# Shaping a minibinder against UPF0235 protein KsCSTR_07400

A single phenylalanine supplies the only aromatic ring in a site of strands and loops on UPF0235 protein KsCSTR_07400, from Planctomycetota. The binder is a helical miniprotein of 80 residues. All structures here are generated by a model, and every effect on binding is predicted from them rather than measured.

Target sequence: MLDIIATNTGIIVFVKVQAGSGKDRIVGNLGGRLKLAVSAAPEKGKANKAVVELLAETFHINSSSIHIISGKTSRDKKIMIEGVTPESINTLLNFNL

Starting binder: SDMTEEEKVEKAKHILRILVSALEIAFGSNQSKSAKRNLVKLLKDIYFDYLKDSGAKKKNRERLKADFEKVERYFLGLLN

Backbone model:
């Protein structure tokens, strides 16, 4: 089960990023963290943009609703996602949608 | 492209309000005192890291840290 912090506008999730992978995808739950793989190079701006775009696509929301609030230069990030609930995120991941 | 100093400060205040809402939700729940303390510490670490990367001037970052510390004292006080 993912470690999720509920807020009045959405959630905060703990994300681990693997840059330079072959394909952008949600890898799964890694000890309560959401592990992502992105093909973008590990340079800060490129990987971060790919992370935001992957999450926007996965949850069917605008990229403007996704904010990296901690760990912009780290593989370990805290990401604020507006307009989603802890239940909707866990449901998506449990069904591999 | 780049935010003004005033915009950086206002965004940081907005982030703080959202983190306070997370504390209000958790403290209104049946979570243990230990879980509530851990959340306060975690959100403090998140906020201080946000401020480090915000580009705001040191004077303003220190004021915003102090603002979180007031929030911290309030919520930890509810557990005593």
């Amino acid at each position: 089960m993912l470690d999720i912090i509920a807020t009045n506008t959405g959630i905060i999730v703990f994300v681990k990023v693997q840059a330079g992978s072959g394909k952008d995808r949600i890898v799964g739950n890694l000890g309560g963290r959401l592990k992502l793989a992105v093909s973008a190079a590990p340079e800060k701006g490129k990987a971060n943009k790919a992370v935001v775009e992957l999450l926007a696509e996965t949850f069917h929301i605008n990229s403007s609703s996704i904010h990296i609030i901690s760990g912009k230069t780290s593989r370990d990030k805290k990401i604020m996602i507006e307009g989603v609930t802890p239940e909707s995120i866990n449901t998506l991941l449990n069904f591999n949608l | 492209s780049d935010m003004t100093e005033e915009e950086k400060v206002e965004k940081a205040k907005h982030i703080l309000r959202i983190l306070v809402s997370a504390l209000e939700i958790a403290f209104g729940s049946n979570q243990s005192k230990s879980a509530k303390r851990n959340l306060v510490k975690l959100l403090k670490d998140i906020y201080f890291d946000y401020l480090k990367d915000s580009g705001a001037k040191k004077k303003n970052r220190e004021r915003l840290k102090a603002d979180f510390e007031k929030v911290e004292r309030y919520f930890l006080g509810l557990l005593n």

Each step makes substitutions in the working design, the best binder so far, and is compared with it.

## Step 1: S21I/D53W

Q: Binder S21 hydrogen-bonds to target N8, including its backbone, while D53 grazes target K72. What does S21I/D53W do?

A: It comes out behind in the prediction, with no reliable pose, and is dropped. Losing the serine hydroxyl is a plausible cause, though the bulky tryptophan may contribute.

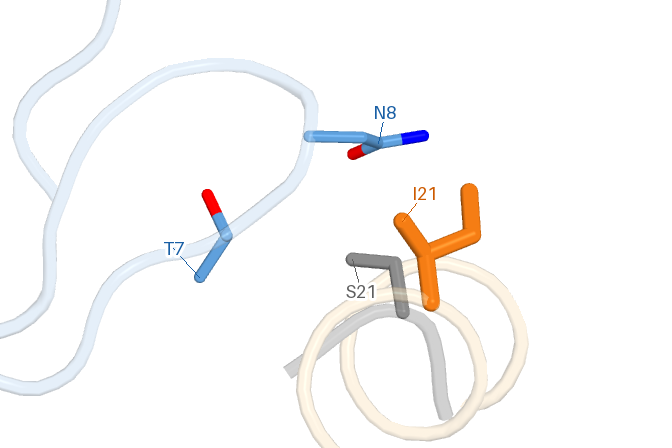
S21I overlaid on the earlier pose near T7 and N8, with the old side chain gray, the new one orange and target residues blue. Each close-up shows one of several predicted models, with close polar atoms joined by dashes; the description keeps to bonds found in a majority of the models.

## Step 2: I46M

Q: On the binder's second helix, I46 rests against target I69, S70 and K78. How does I46M fare?

A: The prediction is essentially level, so I46 stays. Methionine trades target S70 for I12, and binder I15 picks up target I69. A flexible hydrophobic chain seems to fit without adding much.

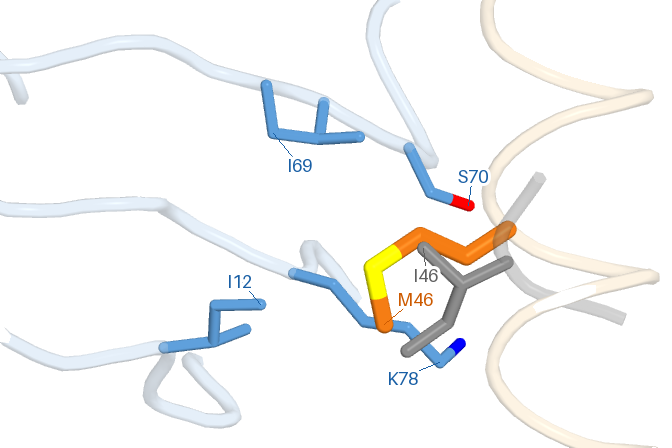
I46M among target I12, I69, S70 and K78.

## Step 3: I25V/L42P/D53A

Q: Binder I25 lies against target A6 and T7, L42 meets target F14, and D53 skims target K72. What follows from I25V/L42P/D53A?

A: The modelled interface deteriorates, and the variant cannot be placed with confidence. Proline probably disrupts the second helix, but its effect is not isolated.

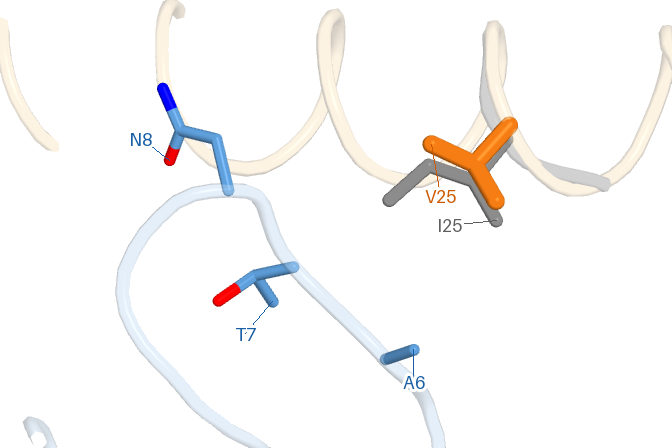
I25V laid onto the earlier pose beside target A6, T7 and N8.

## Step 4: I46N/D49Q

Q: Binder I46 contacts target I69, S70 and K78, and D49 hydrogen-bonds to target S70 and the G71 backbone. What about I46N/D49Q?

A: The pair falls behind in the prediction, leaving no dependable pose. Asparagine removes hydrophobic surface and glutamine removes a charged hydrogen-bond acceptor; either loss could matter.

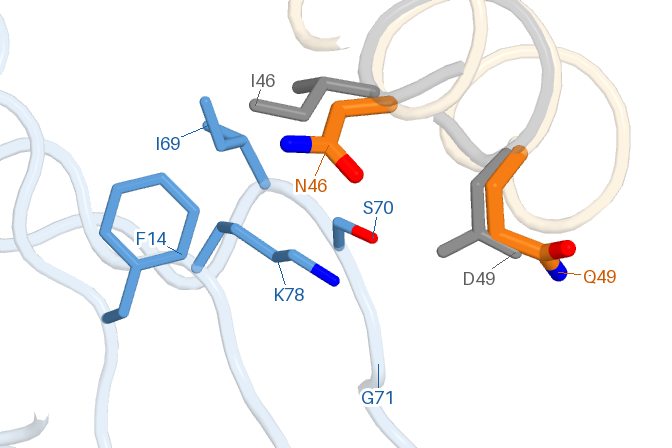
I46N/D49Q on the earlier pose, with target F14, I69, S70, G71 and K78.

## Step 5: L19I/I25F/L39I

Q: Binder L19 brushes target I12, I25 covers target A6 and T7, and L39 meets target I5. How does L19I/I25F/L39I compare?

A: It comes out behind, and its predicted placement is uncertain. All three positions remain hydrophobic, which suggests that side-chain shape matters at one or more of them.

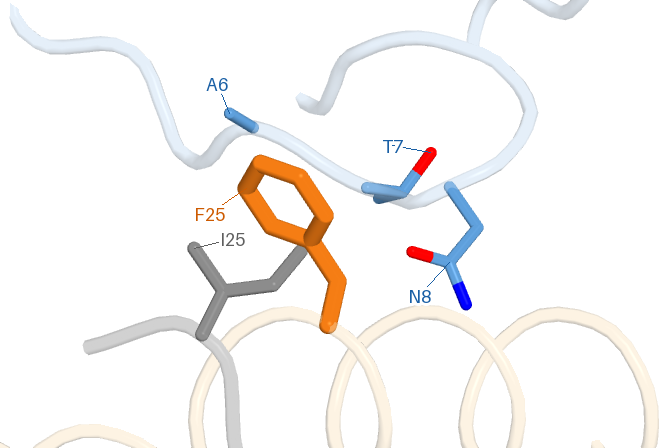
I25F beside target A6, T7 and N8.

## Step 6: V20T

Q: V20, on the binder's first helix, has no lasting contact with the target. What does V20T change?

A: The modelled interface improves greatly, and T20 enters the working design. Threonine makes no steady contact either, so contacts do not explain the gain. A polar group of similar size may suit the binder's own surface better.

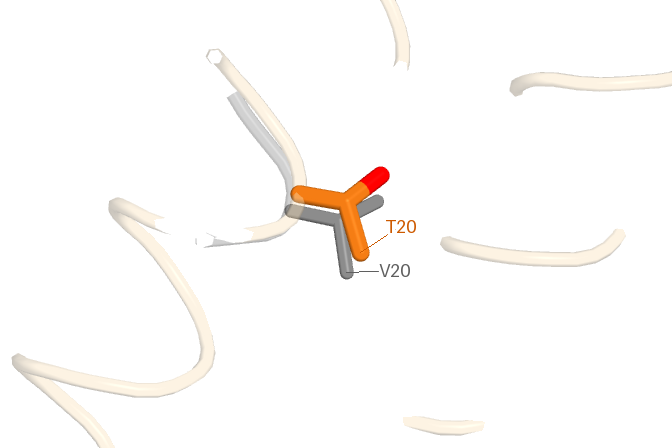
V20T, with no target residue near enough to draw.

## Step 7: S32P/R63K

Q: Neither S32, in a binder loop, nor R63, on the third helix, steadily touches the target. What comes of S32P/R63K?

A: This variant comes out ahead in the prediction, and both substitutions are kept. Neither gains a steady contact. Proline might stiffen the loop, but the credit cannot be divided.

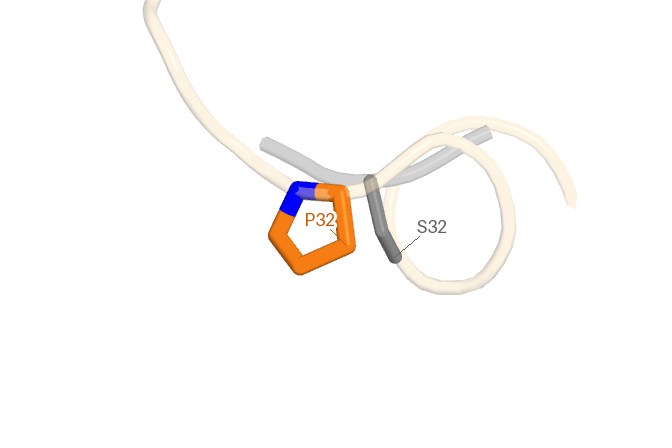
S32P, with no target residue within drawing range.

## Step 8: I15W/A22T

Q: On the first helix, binder I15 leans on target M80, and A22 lightly touches target I5, A6 and T7. Where does I15W/A22T land?

A: Far behind in the prediction, without a trustworthy pose. Both side chains grow, so crowding between the helix and the target is a likely cause.

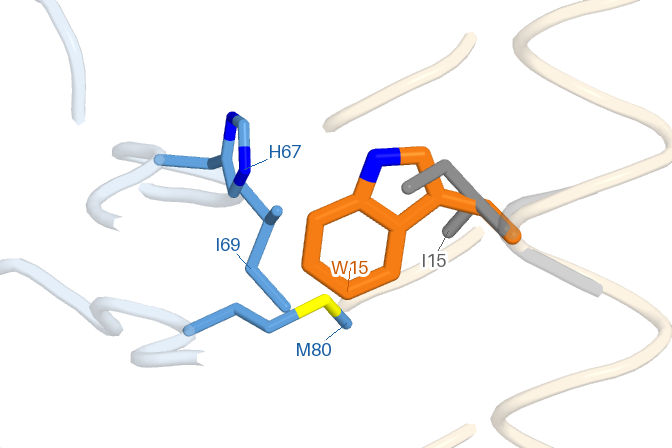
I15W superimposed on the earlier pose near target H67, I69 and M80.

## Step 9: L42E/Y74K/N80Q

Q: Binder L42 sits against target F14, while Y74 on the binder's third helix and N80 at its end lack steady target contacts. What does L42E/Y74K/N80Q do?

A: The modelled interface improves, and all three join the working design. E42 still lies against target F14, presumably through its methylene groups. No new contact explains the gain, and any of the three could be responsible.

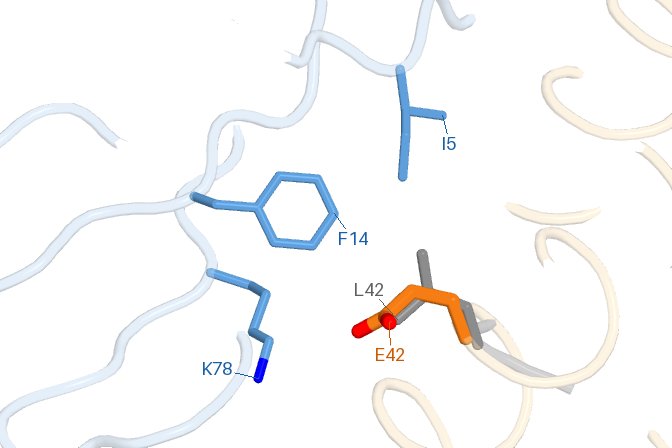
L42E with target I5, F14 and K78.

## Step 10: I15Y/A22L/D49Q

Q: Binder I15 meets target M80, A22 skims target I5, A6 and T7, and D49 hydrogen-bonds to target S70 and G71. How does I15Y/A22L/D49Q fare?

A: The modelled interface deteriorates sharply, and no convincing pose emerges. Added bulk at positions 15 and 22 echoes step 8, and D49Q repeats part of step 4, so there are several suspects.

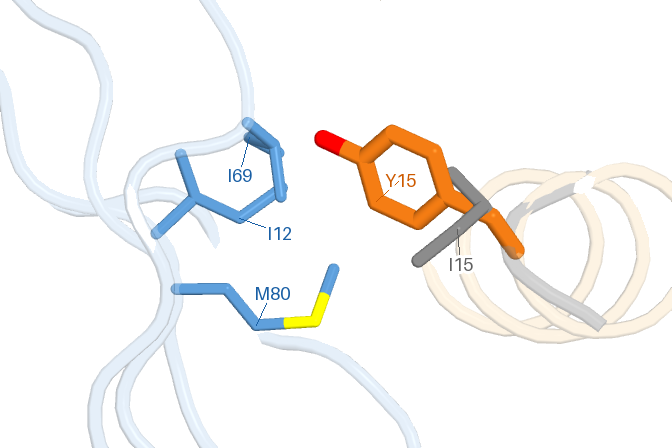
I15Y on the earlier pose, with target I12, I69 and M80.

## Step 11: I18L/Y50W

Q: In the working design, I18 contacts target T7, T9 and M80, and Y50 rests on target I69. What happens with I18L/Y50W?

A: It comes out far behind in the prediction. L18 keeps target T9 and M80 but loses T7, while W50 retains target I69. Binder I15 also loses target M80, although binder H14 gains a hydrogen bond to target E82. The new bond apparently cannot offset the looser packing, which either substitution might cause.

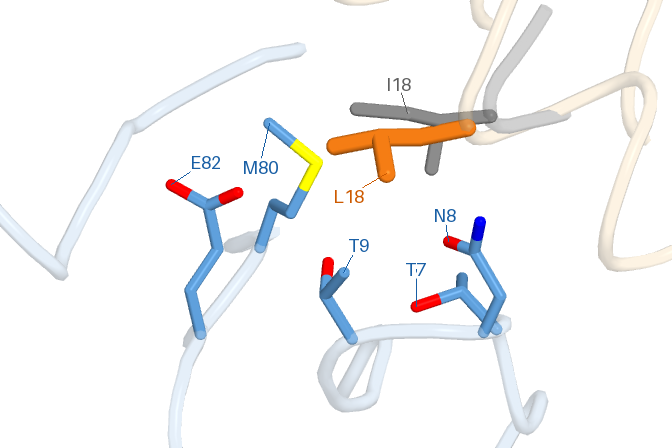
I18L among target T7, N8, T9, M80 and E82.

## Step 12: S21F

Q: Binder S21 both touches and hydrogen-bonds to target N8. What does S21F do alone?

A: The modelled interface deteriorates severely, and the pose becomes unreliable. Phenylalanine is much larger and has no hydroxyl, suggesting that this target loop needs a small hydrogen-bonding partner.

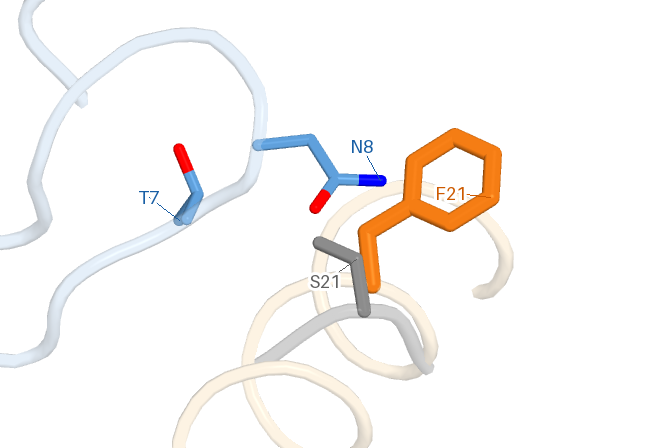
S21F beside target T7 and N8.

## Step 13: D49R

Q: Binder D49 hydrogen-bonds to target S70 and the backbone of G71. What is the effect of D49R?

A: The prediction puts it far behind, with no settled placement. Arginine is long, positive and a hydrogen-bond donor, so it probably cannot replace a short acceptor. Nearby target lysines may also repel it.

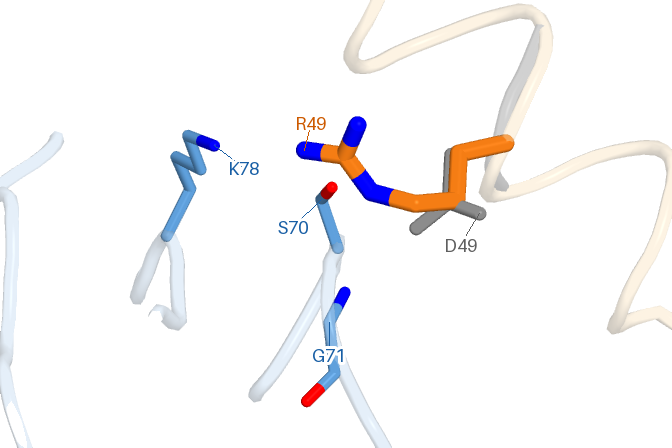
D49R overlaid on the earlier pose near target S70, G71 and K78.

## Step 14: S21N/I46Q

Q: Binder S21 engages target N8, and I46 lies across target I69, S70 and K78. How does S21N/I46Q compare?

A: It trails by a wide margin in the prediction and has no reliable pose. Asparagine may not reproduce serine's hydrogen-bond geometry, and glutamine puts an amide where hydrophobic chains fit. Their effects cannot be separated.

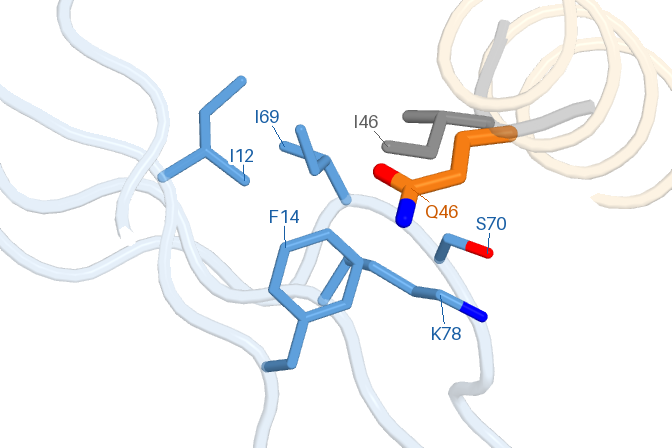
I46Q on the earlier pose, with target I12, F14, I69, S70 and K78.

## Step 15: A22M

Q: Binder A22 makes only glancing contact with target I5, A6 and T7. What does A22M bring?

A: A large deterioration of the modelled interface, with the pose left uncertain. Alanine's light contact probably reflects a tight space with room for little more than a methyl group.

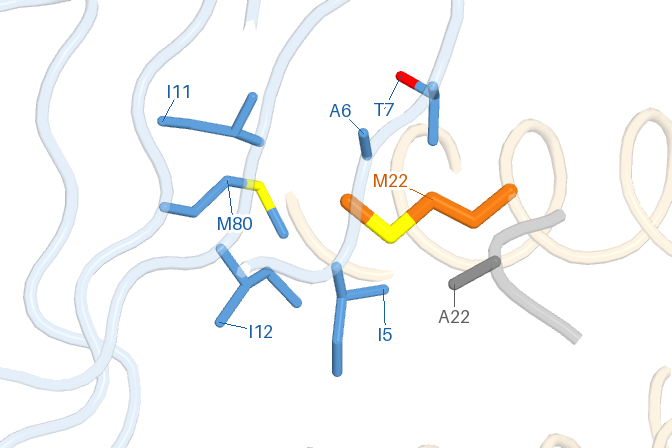
A22M among target I5, A6, T7, I11, I12 and M80.

## Step 16: S21D/A22Q/Y50F

Q: Binder S21 bonds to target N8, A22 grazes target I5, A6 and T7, and Y50 meets target I69. What about S21D/A22Q/Y50F?

A: The trio comes out far behind in the prediction and cannot be confidently positioned. Steps 12 and 15 make positions 21 and 22 the likelier causes, leaving the effect of Y50F unknown.

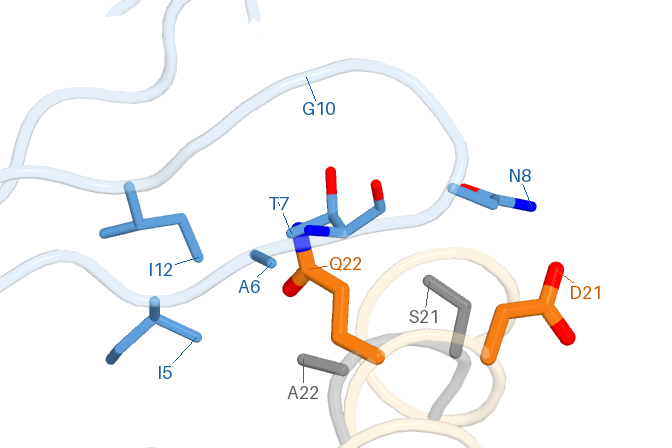
S21D/A22Q laid onto the earlier pose by target I5, A6, T7, N8, G10 and I12.

## Step 17: L39F/I46Y/Y50V

Q: Along the binder's second helix, L39 touches target I5, I46 touches target I69, S70 and K78, and Y50 shares target I69. What follows from L39F/I46Y/Y50V?

A: The modelled interface deteriorates greatly, and no credible pose remains. The new rings may crowd the target, while valine may fall short of I69.

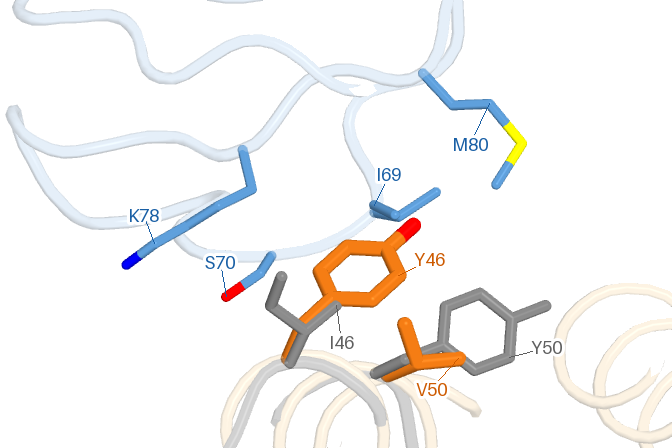
I46Y/Y50V on the earlier pose, with target I69, S70, K78 and M80.

## Step 18: I46M/G77K

Q: Binder I46 contacts target I69, S70 and K78, whereas G77 on the third helix has no steady target partner. How does I46M/G77K fare?

A: The prediction is about even, and the working design stands. As in step 2, M46 exchanges target S70 for I12 and binder I15 reaches target I69, apparently an equal trade. K77 adds no lasting contact.

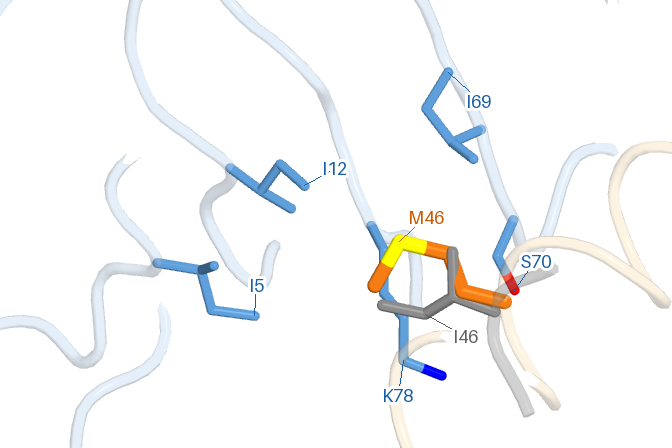
I46M with target I5, I12, I69, S70 and K78.

## What this target wants

The best design is the one from step 9, carrying V20T/S32P/L42E/R63K/Y74K/N80Q. It comes out far ahead of the start in the prediction, with a confidently modelled interface.

Final binder: SDMTEEEKVEKAKHILRILTSALEIAFGSNQPKSAKRNLVKELKDIYFDYLKDSGAKKKNREKLKADFEKVERKFLGLLQ

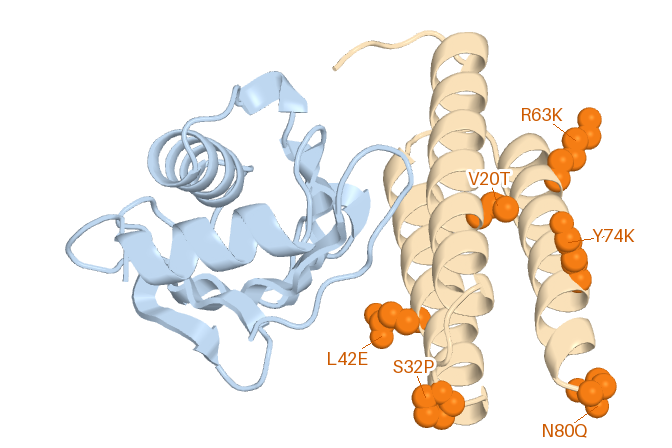
The final complex, with the target pale blue, the binder pale orange and side chains that differ from the start as orange spheres.

The predictions favor two helices that combine hydrophobic packing with short polar anchors. On the first, I15, I18 and I25 cover target M80 and the loop residues A6, T7 and T9. S21 hydrogen-bonds to target N8, and A22 stays small.

On the second, L39 meets target I5, and either leucine or glutamate at position 42 can lie against target F14. Isoleucine or methionine at position 46 joins Y50 on target I69, while D49 supplies a short acidic partner for target S70 and G71.

The predictions disfavor bulk at binder positions 21 and 22 and arginine at 49. Evidence from combined substitutions, which is less direct, also argues against aromatic rings at 15, amides or a ring at 46, proline within the second helix, and the I18L/Y50W pair. The predicted gains come with the contact pattern preserved and with substitutions mostly outside the interface.